# Side-chain substitutions in a minibinder against a Pyrodictium delaneyi AAA+ ATPase

The binder covered a mixed surface of helices and strands on an AAA+ ATPase domain-containing protein from Pyrodictium delaneyi. Aromatic and aliphatic side chains formed much of this surface, with basic and polar residues along its margins. The starting design was a helical minibinder of 72 residues that engaged it mainly through its second and fourth helices.

Target sequence: MQAAAAETAALEIRSARLRWVRPLHQINIVGVMGAGKTTLLMKLWALFKRNHRPATSIYFQFERDLLDEFWEAVKSIETPYAYVAIDDISFALSRGDREFLHSLTKIRHLNRRVKKWVVATAMHYGKATLPFLRQSHTKVLLSLVEPEEIESLRWSFTVQALWDYYYVYVSDPLGHWALFNWLGQIFITRIHKPRRVRCWDIVVNGPECV

Starting binder sequence: MTTKEIIIKILEDLKDNPPFNIMAKEFFEIFGDNEEVIEKLYKKYKKTGGDEDKISDVFLETFVDFIYKNFV

Folding the sequences together gives this model.
């Protein structure tokens, strides 16, 4: 009786959390250069698209001079589901970069035709970008975490998961291993290179396909 | 096969591959009691033929598809 009631309550907490992010799901990916961040952005688009139809993707390799073009692309979406991938945000995070990141929380106000948004942002691993993991609904790490850094990351992942990830990463450092906190669910998986080329629907800046 | 038998089979298959064994254990901590998820996972897992790229895809896809189907 008590075990069943506790299990039911835990399921309701997770369900409520998922309903909370329903109109806008923010995914922050932090990783080192070459770790597979762009590959992950595309893989997550493929998974979003197969579960949400019809959907439109926008890919934006971040460039401050192209913000107007980016916002016009956002306003142009005509589908009820949208996936916005933002790549190559600097590890230094200028004031303008931070203002852009904050404006993304209001993206649904720019186009009310879209009923559900995913905004997936890939950032370089560093002191300035790690705190942004705390501000997203889904957090992804694509980088070796030194044992000395585990304590600073325990707010975004559990200590146990960070140690598991450390051992996985050091045992296969070229494997492109990722640590996820997906809406409170923590797991580890490998992000392999795609076998077939996939392309974005709208590209503001950057390669059209991965 | 029962859910428990599937879990044991996969963990045994991966016991000498620590990164993948750890991945599977983490997954089963979340979903070990969910018959639908475990059966769907195993059906796809058998089709991988042991290909590591396909194995990791199966775990990621099963996890994300469940979340989107049931909670979003």
């Amino acid at each position: 009786m008590q075990a069943a009631a506790a299990e039911t309550a835990a399921l309701e907490i997770r369900s409520a959390r998922l309903r909370w992010v329903r109109p806008l799901h923010q995914i922050n990916i932090v990783g080192v250069m070459g770790a597979g961040k762009t590959t992950l952005l595309m893989k997550l688009w493929a998974l979003f698209k197969r579960n949400h139809r019809p959907a439109t993707s926008i890919y934006f390799q971040f460039e401050r001079d192209l913000l107007d073009e980016f916002w016009e692309a956002v306003k142009s979406i005509e589908t009820p589901y949208a996936y916005v991938a933002i790549d190559d945000i600097s590890f230094a995070l200028s004031r303008g970069d931070r203002e852009f990141l904050h404006s993304l929380t209001k993206i649904r106000h720019l186009n009310r035709r879209v009923k559900k948004w995913v905004v997936a942002t890939a950032m370089h691993y560093g002191k300035a970008t790690l705190p942004f993991l705390r501000q997203s609904h889904t957090k992804v790490l694509l980088s070796l975490v030194e044992p000395e850094e585990i304590e600073s990351l325990r707010w975004s992942f559990t200590v146990q998961a960070l140690w598991d990830y450390y051992y996985v990463y050091v045992s296969d450092p070229l494997g492109h291993w990722a640590l996820f906190n997906w809406l409170g669910q923590i797991f580890i998986t490998r992000i392999h290179k795609p076998r077939r080329v996939r392309c974005w629907d709208i590209v503001v800046n950057g390669p059209e396909c991965v | 096969m029962t859910t428990k038998e599937i879990i044991i089979k996969i963990l045994e298959d991966l016991k000498d591959n620590p990164p993948f064994n750890i991945m599977a254990k983490e997954f089963f901590e979340i979903f070990g009691d969910n018959e639908e998820v475990i059966e769907k996972l195993y059906k796809k897992y058998k089709k991988t033929g042991g290909d590591e790229d396909k194995i990791s895809d199966v775990f990621l896809e099963t996890f994300v598809d469940f979340i989107y189907k049931n909670f979003v």

All structures and outcomes below were predicted by computation, and none was checked in the laboratory. Each mutant was made from the best design so far and compared with it. Substitutions were always in the binder.

## 1. Positions 20 and 22

With asparagine in place of Phe20 and alanine in place of Ile22, the mutant ranked far below the starting design. Both original residues lay in helix 2, where Phe20 had packed against the target's Trp177 and Arg190, and Ile22 against its Val168. The mutant could not be placed reliably on the target. Loss of nonpolar surface was a likely cause, although the two effects could not be separated.

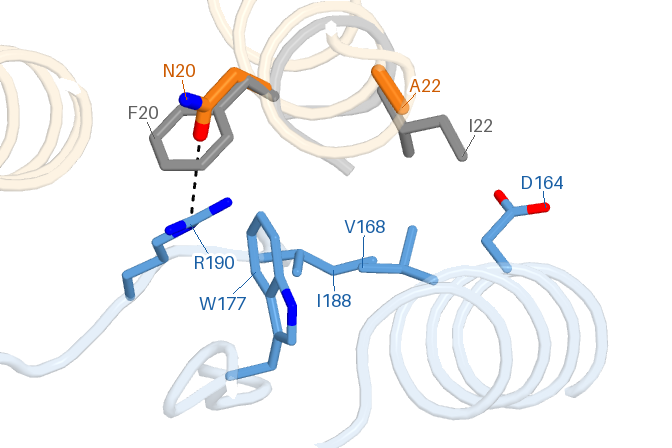
Asparagine at 20 and alanine at 22 near target Val168, Trp177 and Arg190, with old side chains gray, new ones orange and target residues blue. These views use one predicted model apiece and draw its polar contacts as dashes; the text follows the consensus of the predictions, so the two can differ.

## 2. Position 68

Histidine in place of Tyr68 was predicted to impair binding severely. From helix 4, the tyrosine had contacted the target's Phe48, Asn51, His52 and Trp182, whereas the mutant yielded no dependable complex. A smaller, more polar ring probably suited this largely aromatic pocket poorly.

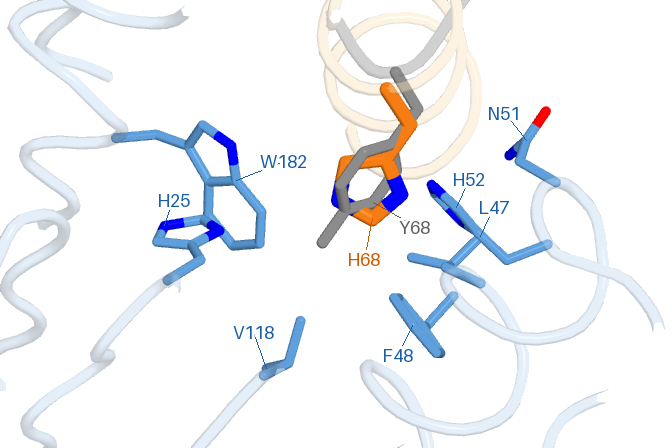
Histidine in place of Tyr68, with target Phe48, Asn51, His52 and Trp182.

## 3. Position 71

Computed binding went down sharply with leucine in place of Phe71. The phenylalanine, at the end of helix 4, had rested on the target's Ser15 and Leu18, and without it the binder's position became uncertain. Since leucine is also hydrophobic, the result suggested that the flat shape of the ring mattered.

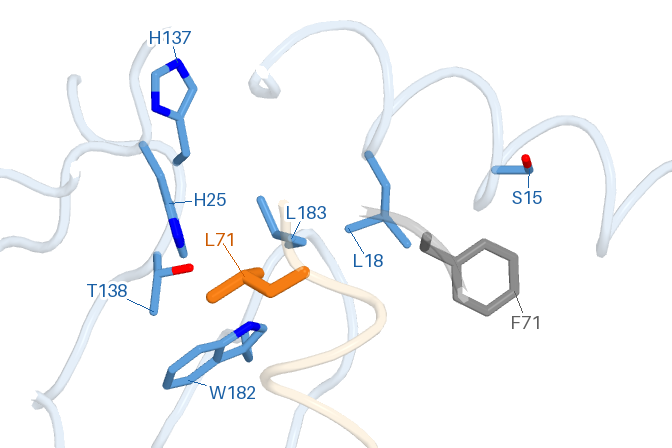
Leucine in place of Phe71, overlaid on the earlier pose beside target Ser15 and Leu18.

## 4. Position 65

Lysine in place of Asp65 was predicted to be strongly deleterious. This helix 4 aspartate had formed a salt bridge with the target's Arg50 and a hydrogen bond with its Asn51. No reliable binding mode emerged for the mutant, plausibly because the substitution removed that pairing and put a positive charge next to the arginine.

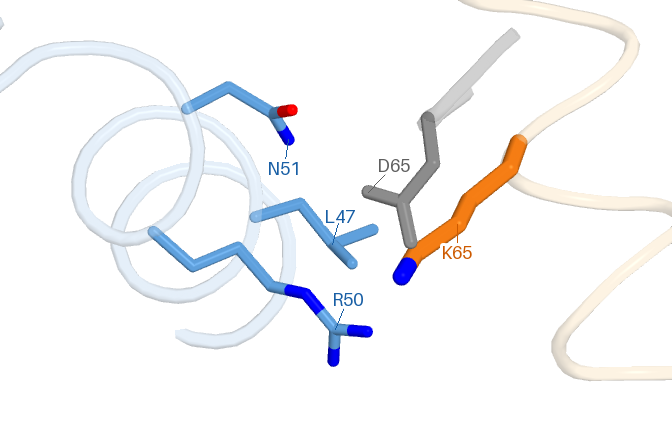
Lysine in place of Asp65, overlaid on the earlier pose beside target Arg50 and Asn51.

## 5. Positions 23 and 51

A mutant with serine in place of Met23 and methionine in place of Asp51 ranked much lower. Met23 in helix 2 had lain against the target's Trp177, Ile188 and Thr189, while Asp51, in a loop, had paired with its Arg195. The new complex could not be modelled with confidence. Either the lost packing or the lost salt bridge could have been responsible.

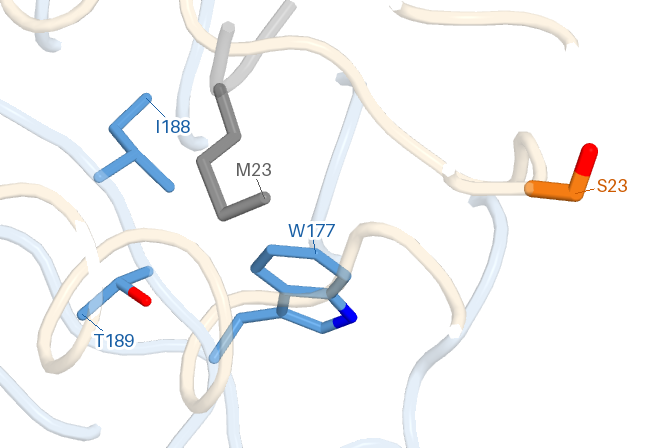
Serine in place of Met23, overlaid on the earlier pose beside target Trp177, Ile188 and Thr189.

## 6. Position 71

Histidine in place of Phe71 was predicted to improve binding. The new ring kept the contact with the target's Leu18 and exchanged its Ser15 for Trp20. Elsewhere, binder Glu29 and Asp33 gained contacts with target Leu11, Ile13 and Arg14, while binder Ser56 lost a backbone hydrogen bond to target Thr189. Taken with the leucine result, this suggested a preference for a planar ring, even a polar one. The mutant replaced the starting design as the best design so far.

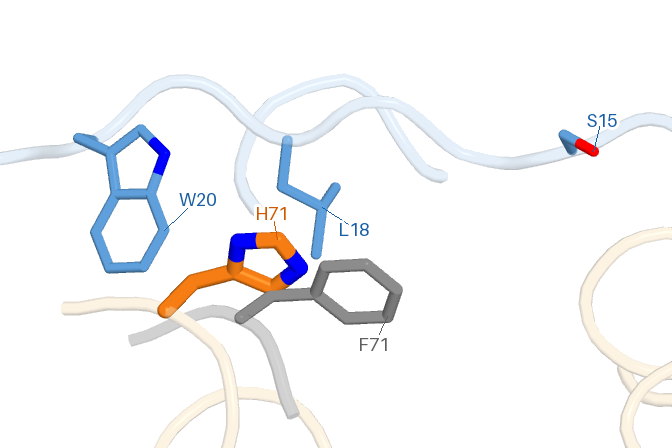
Histidine in place of Phe71, with target Ser15, Leu18 and Trp20.

## 7. Positions 22 and 60

Alanine in place of Ile22, combined with proline in place of Leu60, was predicted to weaken binding greatly. Ile22 had touched the target's Asp164 and Val168, and Leu60 its Phe180, Phe187 and Thr189. The mutant had no well-defined position on the target. Proline may have distorted helix 4 as well as removing hydrophobic packing, but it was not tested alone.

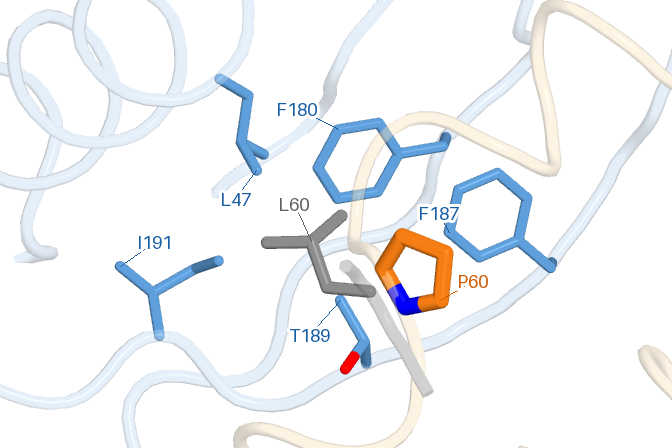
Proline in place of Leu60, overlaid on the earlier pose beside target Phe180, Phe187 and Thr189.

## 8. Positions 22 and 44

The mutant carrying alanine in place of Ile22 and glycine in place of Lys44 ranked lower. Alanine lost the target's Asp164 and only grazed its Val168. Glycine removed a positive charge near the target's Arg50 but made no lasting contact, and binder Val72 gained contacts with target His25 and His52. Reduced packing at 22, or the poor helix propensity of glycine in helix 3, may have outweighed any relief of repulsion.

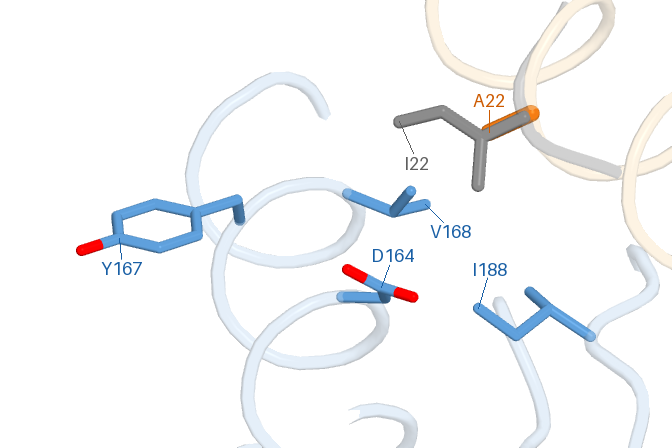
Alanine in place of Ile22, with target Asp164 and Val168.

## 9. Positions 65 and 70

Computed binding fell steeply with tyrosine in place of Asp65 and valine in place of Asn70. Tyrosine leaned on the target's Asn51, but the hydrogen bond to that residue and the salt bridge to its Arg50 were gone. Neither side chain at 70 engaged the target steadily, and binder Glu29 and Asp33 lost their recently gained contacts. The result again pointed to a need for an acid at 65, though valine may have contributed.

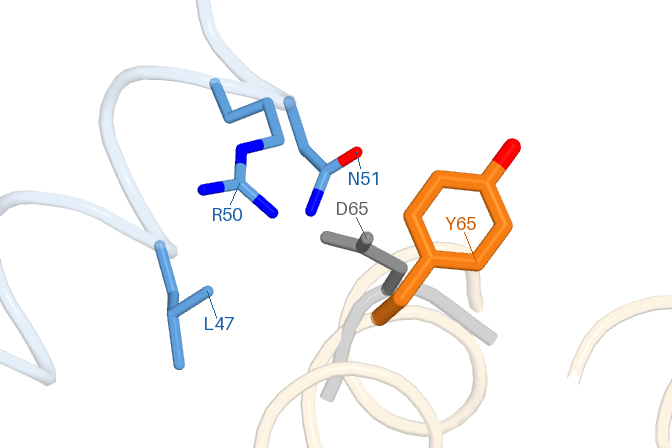
Tyrosine in place of Asp65, with target Arg50 and Asn51.

## 10. Positions 18 and 63

Leucine in place of both Pro18 and Phe63 was predicted to be neutral. In helix 2, the new leucine brushed the target's Tyr167 and Ser171, where proline had made no steady contact. In helix 4, Leu63 kept the target's Phe187 but lost its Trp182 and Gln185, and binder Leu60 and Glu29 also lost some packing. The contacts did not explain why these losses cost so little, and the substitutions were not retained.

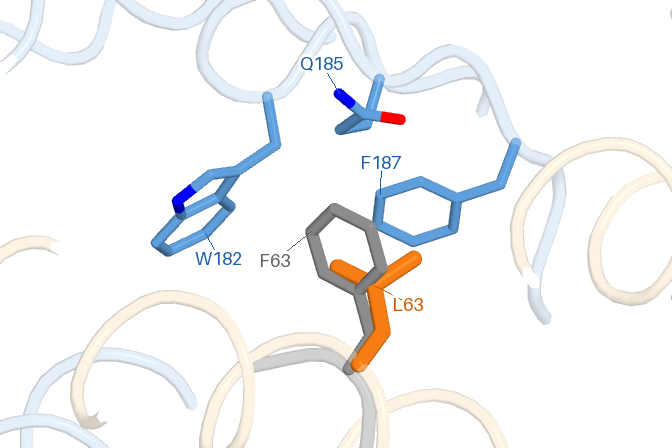
Leucine in place of Phe63, with target Trp182, Gln185 and Phe187.

## 11. Position 67

With asparagine in place of Ile67, the binder was predicted to bind more tightly. This helix 4 position gave up the target's Leu18, stayed against its Trp182 and gained a hydrogen bond to its Gln185. Binder Ser56 also recovered its bond to target Thr189, while binder Glu29 left target Leu11. An amide probably suited the site because it could pair with the glutamine and still pack against the tryptophan. Asn67 joined His71 in the best design so far.

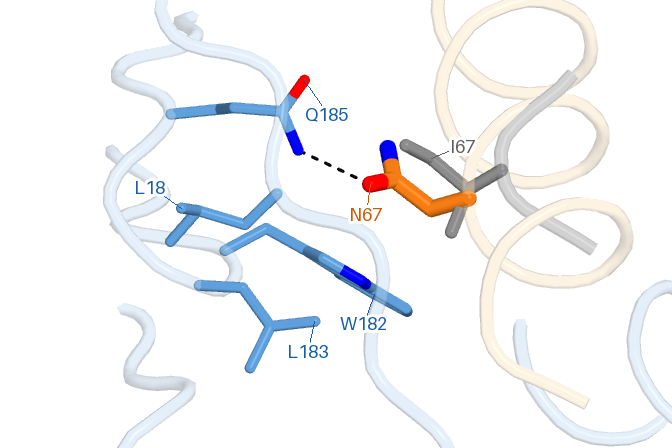
Asparagine in place of Ile67, with target Leu18, Trp182 and Gln185.

## 12. Position 70

Tryptophan in place of Asn70 lowered computed binding. Near the end of helix 4, the asparagine had only skimmed the target's Arg19, and tryptophan did no more than skim its Leu18. Binder Ser56 again lost its bond to target Thr189. The large ring apparently found no pocket to fill.

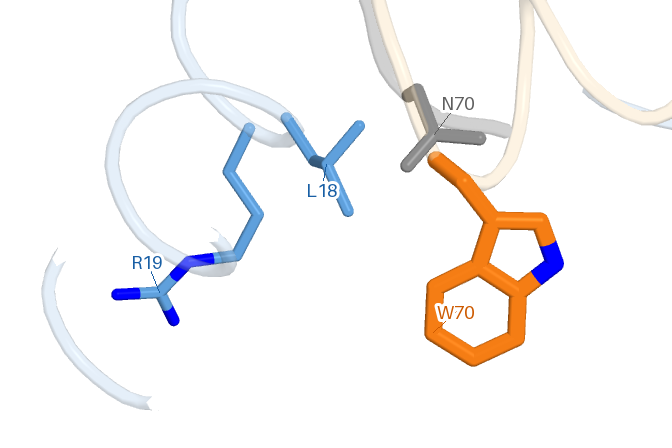
Tryptophan in place of Asn70, with target Leu18 and Arg19.

## 13. Position 59

Leucine in place of Phe59 was predicted to be deleterious. The helix 4 ring had packed against the target's Phe187, which leucine did not consistently reach. Binder Met23, Ser56 and Leu60 lost contacts with target Ile188 and Thr189, although binder Ile30 met target Phe187 and binder Glu29 paired with target Arg14. The phenylalanine may therefore have helped to position its neighbours.

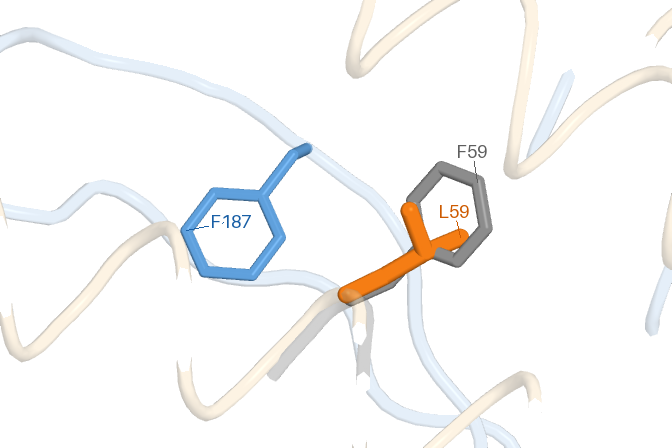
Leucine in place of Phe59, with target Phe187.

## 14. Positions 26 and 68

Tyrosine in place of Glu26, together with phenylalanine in place of Tyr68, was predicted to be beneficial. Glu26 in helix 2 had sat near the like charge of the target's Asp164. Tyrosine instead hydrogen-bonded to that aspartate and packed against it and the target's Ala161, Ile186, Phe187 and Ile188. Phe68 kept the target's Leu47, Phe48, Asn51 and Trp182, added its Leu44, and traded packing on its His52 for a backbone hydrogen bond.

Binder Leu60 and Phe63 also gained packing, while Ser56 lost its backbone bond. Relief of repulsion at 26 and a more hydrophobic ring at 68 were both plausible contributors, but neither was isolated. Both substitutions were carried forward.

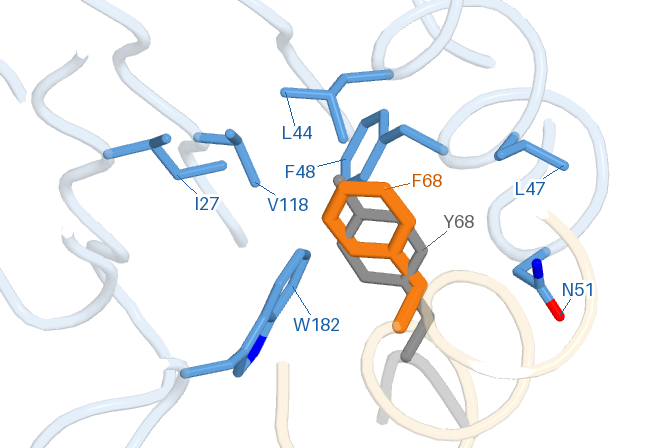
Phenylalanine in place of Tyr68, with target Leu44, Leu47, Phe48, Asn51 and Trp182.

## 15. Position 60

The mutant with arginine in place of Leu60 ranked far lower. The leucine had packed against the target's Phe180, Thr189 and Ile191, and no trustworthy complex was obtained without it. A long, charged side chain was probably hard to bury in this mostly nonpolar site.

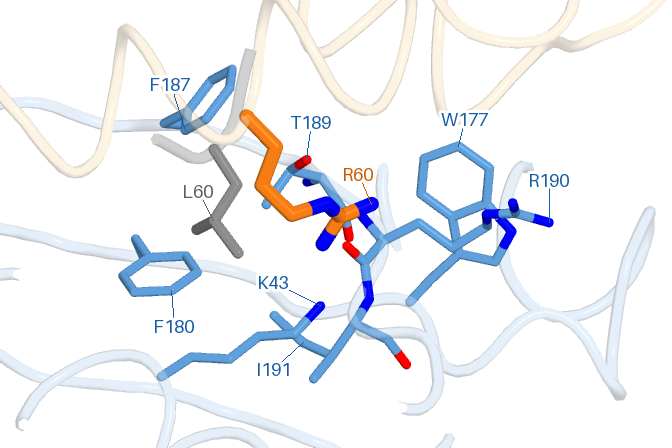
Arginine in place of Leu60, overlaid on the earlier pose beside target Phe180, Thr189 and Ile191.

## 16. Position 61

Histidine in place of Glu61 left computed binding essentially unchanged. This helix 4 position still packed against the target's Leu47 but lost its salt bridge with target Arg50. That bridge seemed dispensable, perhaps because binder Asp65 was available to the same arginine. The substitution was not kept.

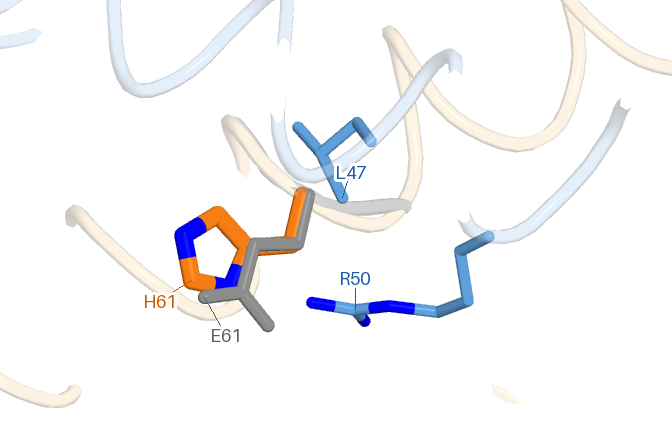
Histidine in place of Glu61, with target Leu47 and Arg50.

## What the predictions favored

The best design overall was mutant 14, which carried Tyr26, Asn67, Phe68 and His71. It ranked far above the starting design, and its interface was predicted with confidence.

Final binder sequence: MTTKEIIIKILEDLKDNPPFNIMAKYFFEIFGDNEEVIEKLYKKYKKTGGDEDKISDVFLETFVDFNFKNHV

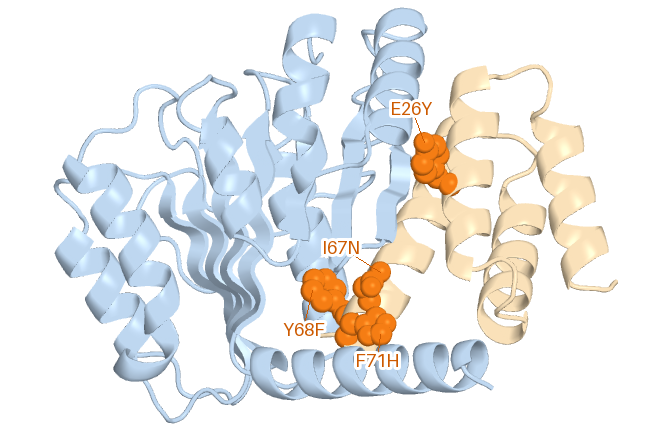
The final complex, with the target pale blue, the binder pale orange and side chains that differ from the start as orange spheres.

The predictions favored a hydrophobic face on binder helix 4, with Leu60, Phe63, Val64 and a large nonpolar ring at 68 covering the target's Leu47, Phe48, Phe180 and Trp182. They also favored phenylalanine over leucine at 59. On binder helix 2, nonpolar bulk at 20, 22 and 23 covered target Val168, Trp177 and Ile188, and tyrosine at 26 complemented target Asp164, although all the evidence there came from paired substitutions.

At the margins, the models preferred an acid at binder position 65 facing target Arg50, an amide at 67 facing target Gln185, and histidine at 71 against target Leu18. Binder Asp53 and Asp57 paired with target Arg190 and Lys43 but were never varied. The changes to avoid, on these predictions, were a positive charge at 60 or 65, histidine at 68, leucine at 71 and tryptophan at 70, and probably also smaller side chains on the helix 2 face and proline or glycine within the helices.